Mutating a nanobody against ribosomal-protein-alanine N-acetyltransferase

The target is ribosomal-protein-alanine N-acetyltransferase from an Acidimicrobiales bacterium.

Target sequence: MSIHASPNVAVPAGSRPPAAPPPVIVPMRRKHLREIRRIDKLVYPRPWSMALYLDELQRAGERVYRVACTPGPDGRPTGVIGYGGFMIVAGEGHITSVAVHPHCQGQRVGARLMLELHREARRIDGLEALTLEVRSSNTAAQRLYRWFGYAPVGSRKNYYRGGPGGKREDALVMWCHDIDSRSHGERLDAIATALGIAEGASSTALGVAEGAMNTAMGVQ

Starting nanobody, numbered sequentially rather than by an antibody scheme: QVQLQESGGGLVQPGGSLTLSCAASGYTDGIIYMGWFRQAPGKENEGVAAIDTDLGSTTYADSVKGRFTISRDNAKDTVYLRMNSLKPEDTAIYYCASLRRLEPGGPLYQYWGQGTQVTVSS

Predicted complex (target, then binder):
Amino acid sequence: MSIHASPNVAVPAGSRPPAAPPPVIVPMRRKHLREIRRIDKLVYPRPWSMALYLDELQRAGERVYRVACTPGPDGRPTGVIGYGGFMIVAGEGHITSVAVHPHCQGQRVGARLMLELHREARRIDGLEALTLEVRSSNTAAQRLYRWFGYAPVGSRKNYYRGGPGGKREDALVMWCHDIDSRSHGERLDAIATALGIAEGASSTALGVAEGAMNTAMGVQ
Amino acid sequence: QVQLQESGGGLVQPGGSLTLSCAASGYTDGIIYMGWFRQAPGKENEGVAAIDTDLGSTTYADSVKGRFTISRDNAKDTVYLRMNSLKPEDTAIYYCASLRRLEPGGPLYQYWGQGTQVTVSS
């Protein structure tokens, strides 16, 4: 199944971005924050301050944050191309952000980040659901979330700034329930296969080899 | 800035009831959830209950399901935690918290009250 998560996320055949090495996903660390904030300034009108990021990193038991990096020739992470995370509140995870560098936006980096976040959420005892808000007009992101099993449950009126004509825009509230179930695990495995990373040891080795042979990131 | 003020804590016997309240003031635009956390001496902070301030949906920790009820007032700036069938293990400082988000995909801001003590003992 193809993803239409954003305007730049490719559909099957003929619309896939140029081959690019799969990103290496690692825990967010202080050393990533300069590049993360550079991405923020490109994609958000009001990015988090350095102080806020540092505070969030100190809350490891209540937060999960991950960074997507370009693999180097040896497969080790190099430059930051995206990030995402969630807060844990009363048995539920609230996605705080998923962001991809504009030059790296496409069908795969955002999806790989979501996959990592869902796999991490499944390792947390008692965490049964993830939730997020998305602009009502962002149908591409909504498709990505539906692929991961999110469904709309309501909207927040006039929630986002910077809508059409400078007006506020509604947020669609989406939930993914039963993330700890076998069926959700099978969904994530199918997504991983579609992304080319769940082929056992070969997907890790292929990620390194692909990183060495591919230099363009097809994200958007 | 969001300011949160808790009230309603106190001493109660096992099996008793208390209702906590939390009033939000200041820049409350963009609050998406309000809820309660608790911390007993020597234990980690625990999320107890939360309510989506727009949609009204609620969530509860397993330890309090069926005994605690979270609700909100009509203005959506005050939430209540009705605690029934209280047990000694419910003894803790209860903190109100709110989550606020101002832009798509952007950061959540978490704000905390000062806390109110609940003690359950005979």

All structures and effects described here are computed predictions about the binding interface, not measurements.

What happens when the nanobody's CDR3 loop takes the mutations Arg101 to Glu, Leu102 to Gly and Pro107 to Tyr?

Binding is predicted to be greatly impaired, and the starting design remains the parent. In that design, Arg101 forms a salt bridge with target Glu133 and hydrogen bonds to the backbone of target Ile95 and Thr96. Binder Pro107 rests against target Trp48, while Leu102 only grazes the target. The variant cannot be placed reliably, but a glutamate facing Glu133 would plausibly turn attraction into repulsion.

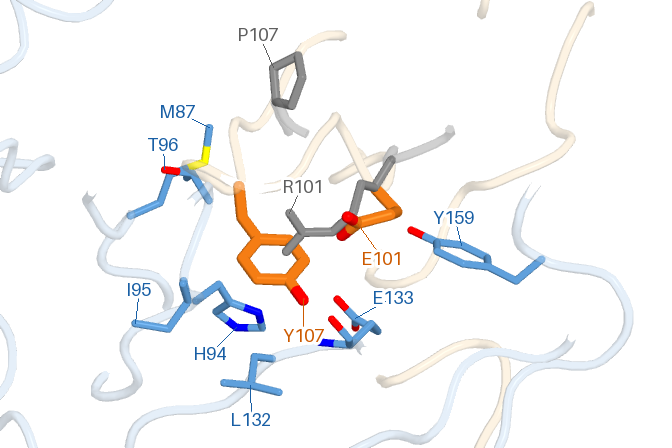
Arg101 to Glu and Pro107 to Tyr, overlaid on the parent's pose near target Ile95, Thr96 and Glu133, with old side chains gray, new ones orange and target residues blue. Here and below, any dashes link polar atoms that lie close in one sampled model; only those that persist from model to model count as bonds in the text.

What if Arg101 to Glu and Pro107 to Tyr come with Glu103 to Asp?

This variant is also strongly disfavored by the calculation and is dropped. It has no dependable pose, but the shorter aspartate might miss the hydrogen bond that binder Glu103 makes to the backbone of target Arg46. The mutations shared with the previous variant are natural suspects, though neither is tested alone.

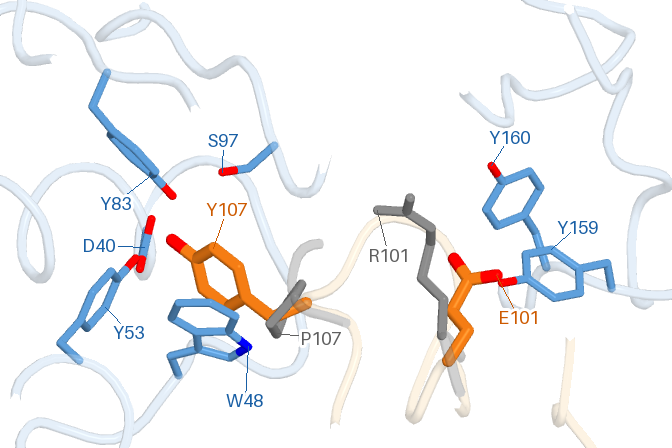
Arg101 to Glu and Pro107 to Tyr, overlaid on the parent's pose near target Trp48, Tyr159 and Tyr160.

How does the binder respond to Tyr33 to Arg in CDR1 with Leu99 to Ser in CDR3?

The modelled interaction gets much stronger, and this variant becomes the parent. Tyr33 lies against target His94, whereas Arg33 forms a salt bridge with target Glu133, despite the nearby positive charge of target Arg156. Ser99 gives up the leucine's contacts with target Val89 and His94. The binder shifts, bringing its framework residues Phe37, Glu44 and Gly47 to target Met87, Gly61 and Glu62, respectively. The gain could come from the new charge pair, from room made by the smaller serine, or both.

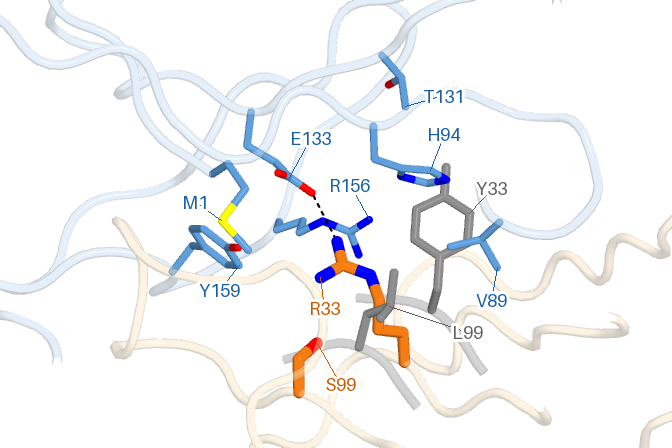
Tyr33 to Arg and Leu99 to Ser, with target Val89, His94, Glu133 and Arg156.

What follows from Arg101 to Asn, Pro104 to Ala and Gly105 to Tyr, all in CDR3?

The set is predicted to improve binding and is carried into the new parent. Asn101 stays against target Tyr159 and hydrogen bonds to its backbone, replacing the arginine's bond to the backbone of target Lys157. Ala104 loses the proline's contact with target Tyr160, and Tyr105 loses the glycine's backbone bond to target Trp48 without finding a steady partner. As the pose adjusts, binder Arg33 switches from target Glu133 to Glu92. Asn101 has the clearest new contact, but its contribution cannot be separated from the others.

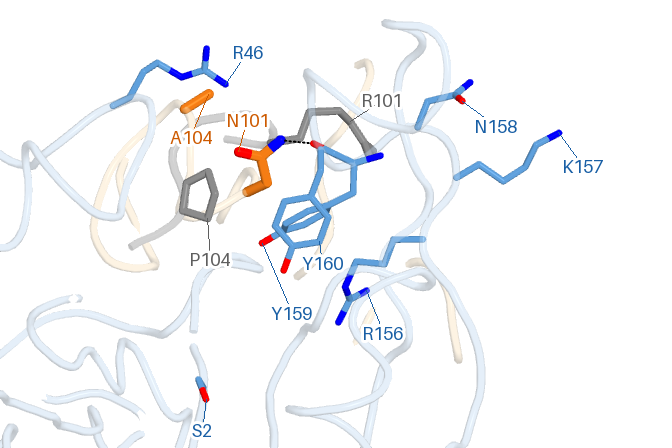
Arg101 to Asn and Pro104 to Ala, with target Arg46, Lys157, Tyr159 and Tyr160.

What is the effect of Thr53 to Pro in CDR2, together with Ser99 to Leu and Leu102 to Pro?

They are predicted to be highly deleterious and are not kept. In the parent, Leu102 now sits against target Thr96 and makes a backbone hydrogen bond to target Tyr159. Pro102 does neither, and neighboring Asn101 loses its hydrogen bond too. Proline restricts the backbone and lacks an amide hydrogen, which may make it a poor fit here. Binder Leu99 gains contact with target Met87 and His94, evidently without compensating, and position 53 has no steady contact either way.

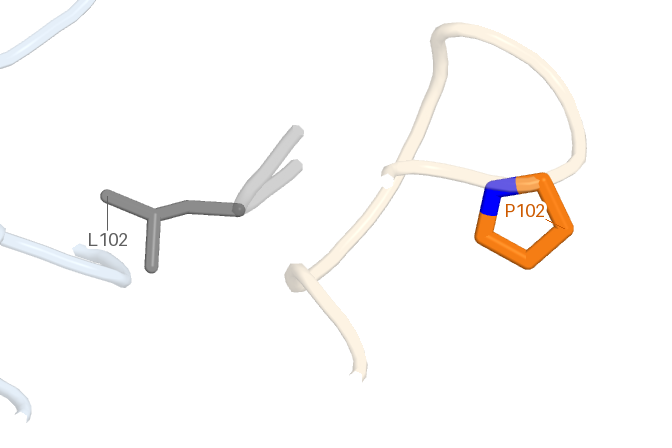
Leu102 to Pro, with the parent binder overlaid on the variant's pose.

How do Gly30 to Asp in CDR1, Thr53 to Pro and Leu102 to Pro fare together?

The calculation strongly disfavors them, so the parent stands. Of these binder positions, only 102 steadily touches the target in the parent. Losing its hold on target Thr96 and Tyr159 is a reasonable guess, but there is no trustworthy pose to confirm it.

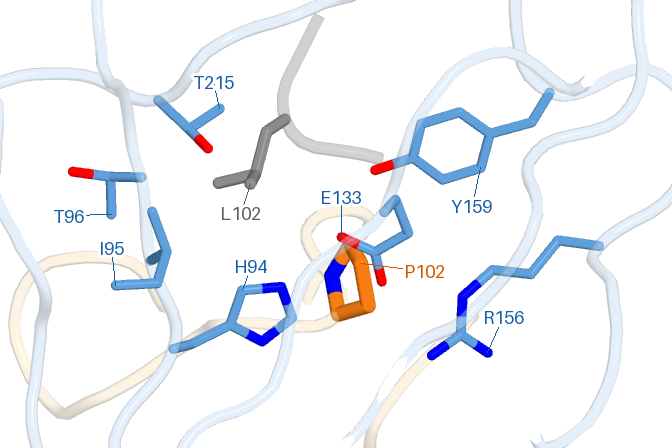
Leu102 to Pro, overlaid on the parent's pose near target Thr96 and Tyr159.

What about Ser99 to Leu and Leu102 to Pro, with Thr53 left alone?

The modelled interaction gets much weaker even without Pro53, and the pair is dropped. Leu99 finds no stable contact, Pro102 only brushes target Tyr159, and binder Asn101 comes away from that tyrosine. A new salt bridge from binder Glu103 to target Arg161 does not offset the damage.

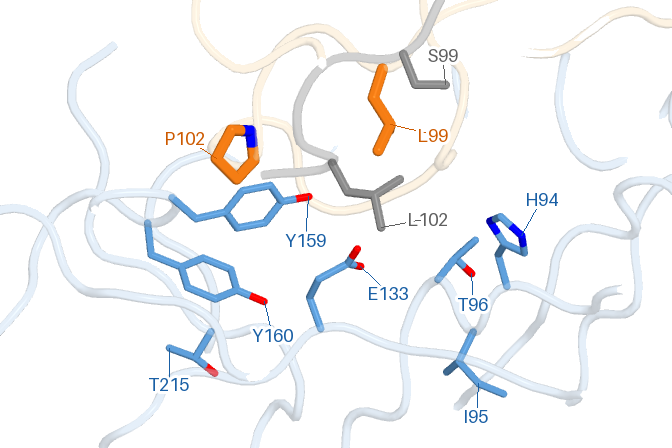
Ser99 to Leu and Leu102 to Pro, with target His94, Thr96 and Tyr159.

And Thr53 to Pro with Ser99 to Leu, leaving Leu102 in place?

This pair is likewise predicted to be very harmful, and the parent is retained. Neither position holds a steady contact before or after, so the effect appears indirect. The binder moves, losing the salt bridge from its Arg33 to target Glu92 and separating its Leu55 from target Val173 and its Thr59 from target Ala90, although it gains contacts elsewhere. Pro102 therefore need not be the only liability in the preceding variants.

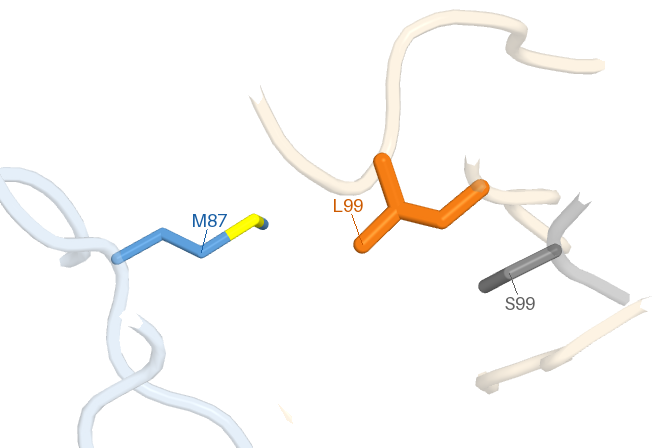
Ser99 to Leu, with target Met87.

What comes of Arg33 to Gln, Pro107 to Ala and Tyr109 to Leu?

They are predicted to impair binding severely and are discarded. The variant's placement is uncertain, so only the parent offers clues. Neutral glutamine cannot reproduce the salt bridge to target Glu92, and alanine offers less surface than proline to target Trp48, Leu52 and Glu56. Leucine also removes the aromatic ring that CDR3 lays on target Val89. Any of these could matter.

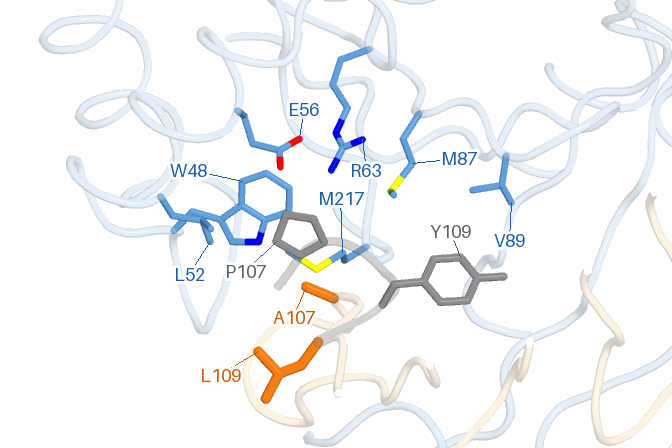
Pro107 to Ala and Tyr109 to Leu, overlaid on the parent's pose near target Trp48, Leu52, Glu56 and Val89.

What do Gly30 to Asp and Leu102 to Pro do as a pair?

They are predicted to be strongly deleterious, and neither is adopted. No reliable pose emerges. Since binder Gly30 has no lasting contact in the parent, the loss of Leu102's contacts with target Thr96 and Tyr159 is the simpler explanation, though replacing a flexible glycine could also reshape CDR1.

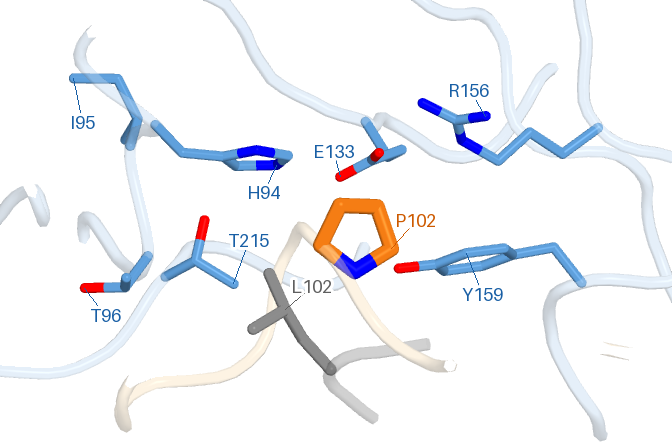
Leu102 to Pro, overlaid on the parent's pose near target His94, Thr96 and Tyr159.

How does a variant with Asp54 to Glu in CDR2, Leu102 to Arg and Tyr109 to Phe compare?

Its modelled interaction is far weaker, leaving the parent unchanged. The conservative mutations keep their partners: Glu54 pairs with target Arg156 and Phe109 lies on target Val89. Arg102, however, only skims target Trp48 and Tyr159, losing the leucine's packing and backbone bond. The shifted binder also loses its salt bridge to target Glu92. A long, charged side chain may suit position 102 poorly.

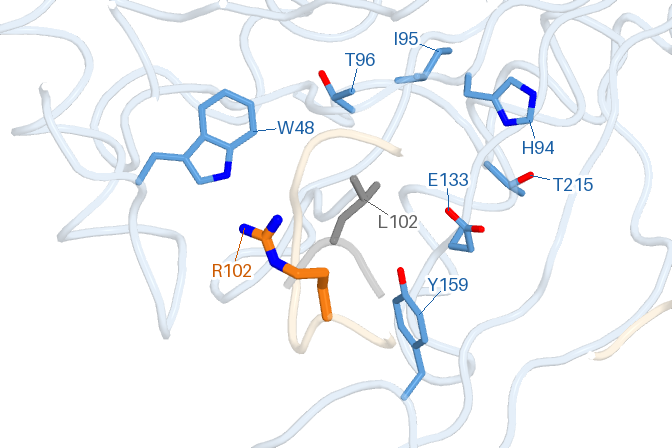
Leu102 to Arg, with target Trp48, Thr96 and Tyr159.

What results from Ile32 to Leu in CDR1, with Gly106 to Pro and Tyr109 to Thr in CDR3?

The calculation heavily disfavors this variant, and the parent stays. There, binder Ile32 lies against target Arg156 and Tyr159, Gly106 grazes target Trp48 and Leu52, and Tyr109 covers target Val89. Leucine branches differently, proline stiffens the loop, and threonine may be too short to reach the valine. Without a credible pose, the cause remains open.

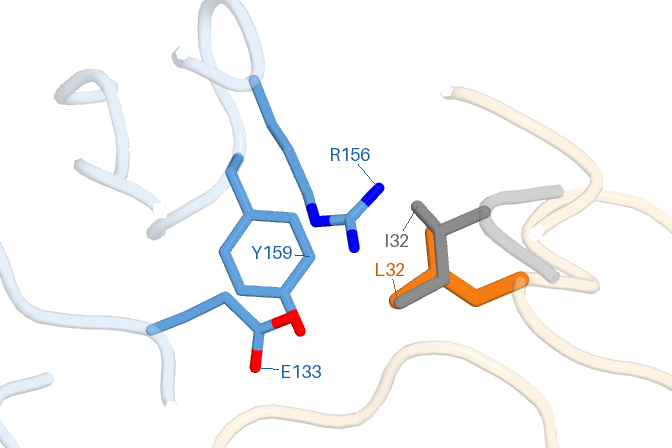
Ile32 to Leu, with target Glu133, Arg156 and Tyr159.

What happens with Asp54 to Asn and Leu102 to Gly?

The modelled interaction gets weaker, and the variant is set aside. Asn54 keeps a hydrogen bond to target Arg156 but lacks the charge for the aspartate's salt bridge. Gly102 has no side chain to rest on target Thr96 and makes only glancing contact with target Tyr159. The pose shifts, returning binder Arg33 from target Glu92 to Glu133. Either the lost charge or the lost packing could explain the decline.

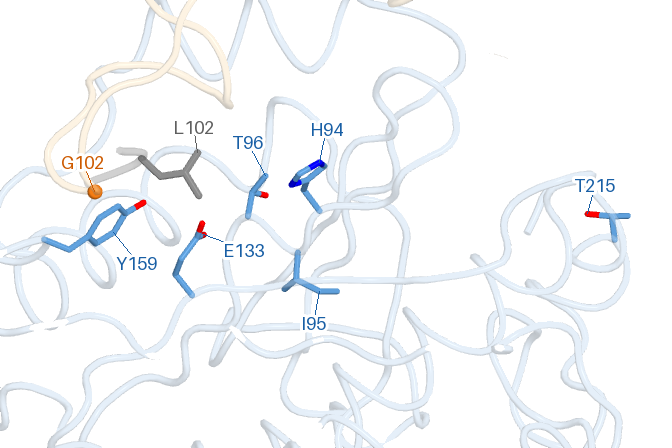
Leu102 to Gly, with target Thr96, Glu133 and Tyr159.

How do Asp52 to Val and Thr59 to Lys in CDR2 fare alongside Leu102 to Gln?

They are predicted to be very harmful and are not carried forward. The variant cannot be positioned with confidence, so the reasons are inferred from the parent. Valine cannot make the aspartate's salt bridge with target Arg156. Lysine may be too long where binder Thr59 nestles against target Ala90 and Glu92 and hydrogen bonds to the backbone of target Gly91. Glutamine puts a polar group where leucine meets target Thr96.

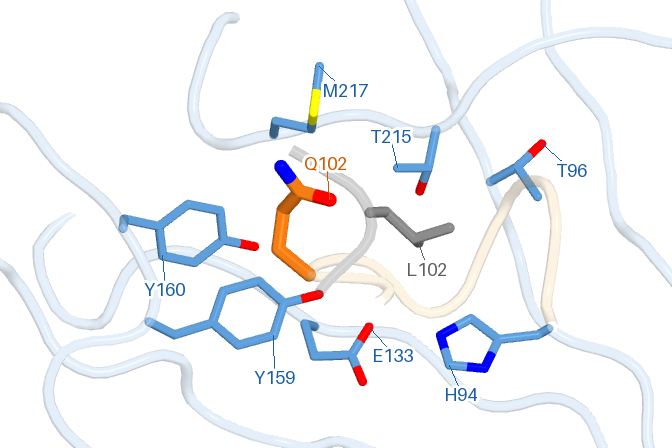
Leu102 to Gln, overlaid on the parent's pose near target His94, Thr96 and Tyr159.

The best design overall carries Tyr33 to Arg, Leu99 to Ser, Arg101 to Asn, Pro104 to Ala and Gly105 to Tyr. It is predicted to bind far better than the starting nanobody, and its interface is modelled with confidence.

Final nanobody: QVQLQESGGGLVQPGGSLTLSCAASGYTDGIIRMGWFRQAPGKENEGVAAIDTDLGSTTYADSVKGRFTISRDNAKDTVYLRMNSLKPEDTAIYYCASSRNLEAYGPLYQYWGQGTQVTVSS

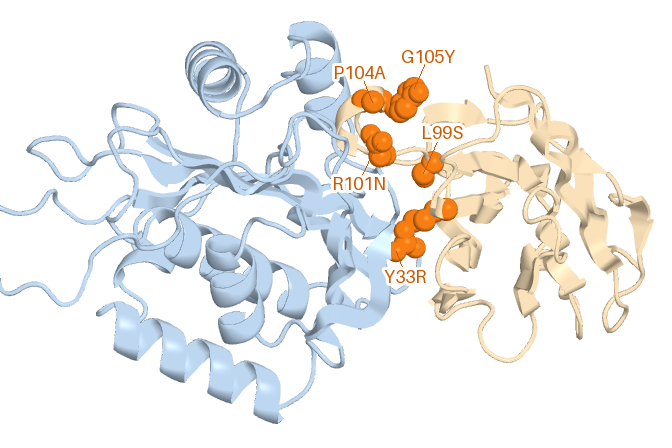
The whole final complex, with the target pale blue, the binder pale orange and the side chains that differ from the start as orange spheres.

Against this target, the predictions favor complementary charges in CDR1 and CDR2: arginine at binder position 33 for target Glu92 or Glu133, and aspartates at 52 and 54 for target Arg156. Nearby, the preferred binder sets Ile32 against target Arg156 and Tyr159, Leu55 against target Val173, and a small, polar Thr59 against target residues 90 to 92. In CDR3, the predictions favor a small serine at 99, with Asn101 and Leu102 hydrogen bonding to target Tyr159 and the leucine also resting on target Thr96. Binder Glu103 pairs with target Arg135, while Pro107, Leu108 and Tyr109 supply nonpolar surface for target Trp48, Leu52, Met87 and Val89.

The calculation disfavors variants that replace binder Leu102, Pro107 or Tyr109, remove the charge at 33, 52 or 54, put glutamate at 101 or proline at 53, or restore leucine at 99. Because every variant combines mutations, these preferences are inferred from groups of changes rather than established for single residues.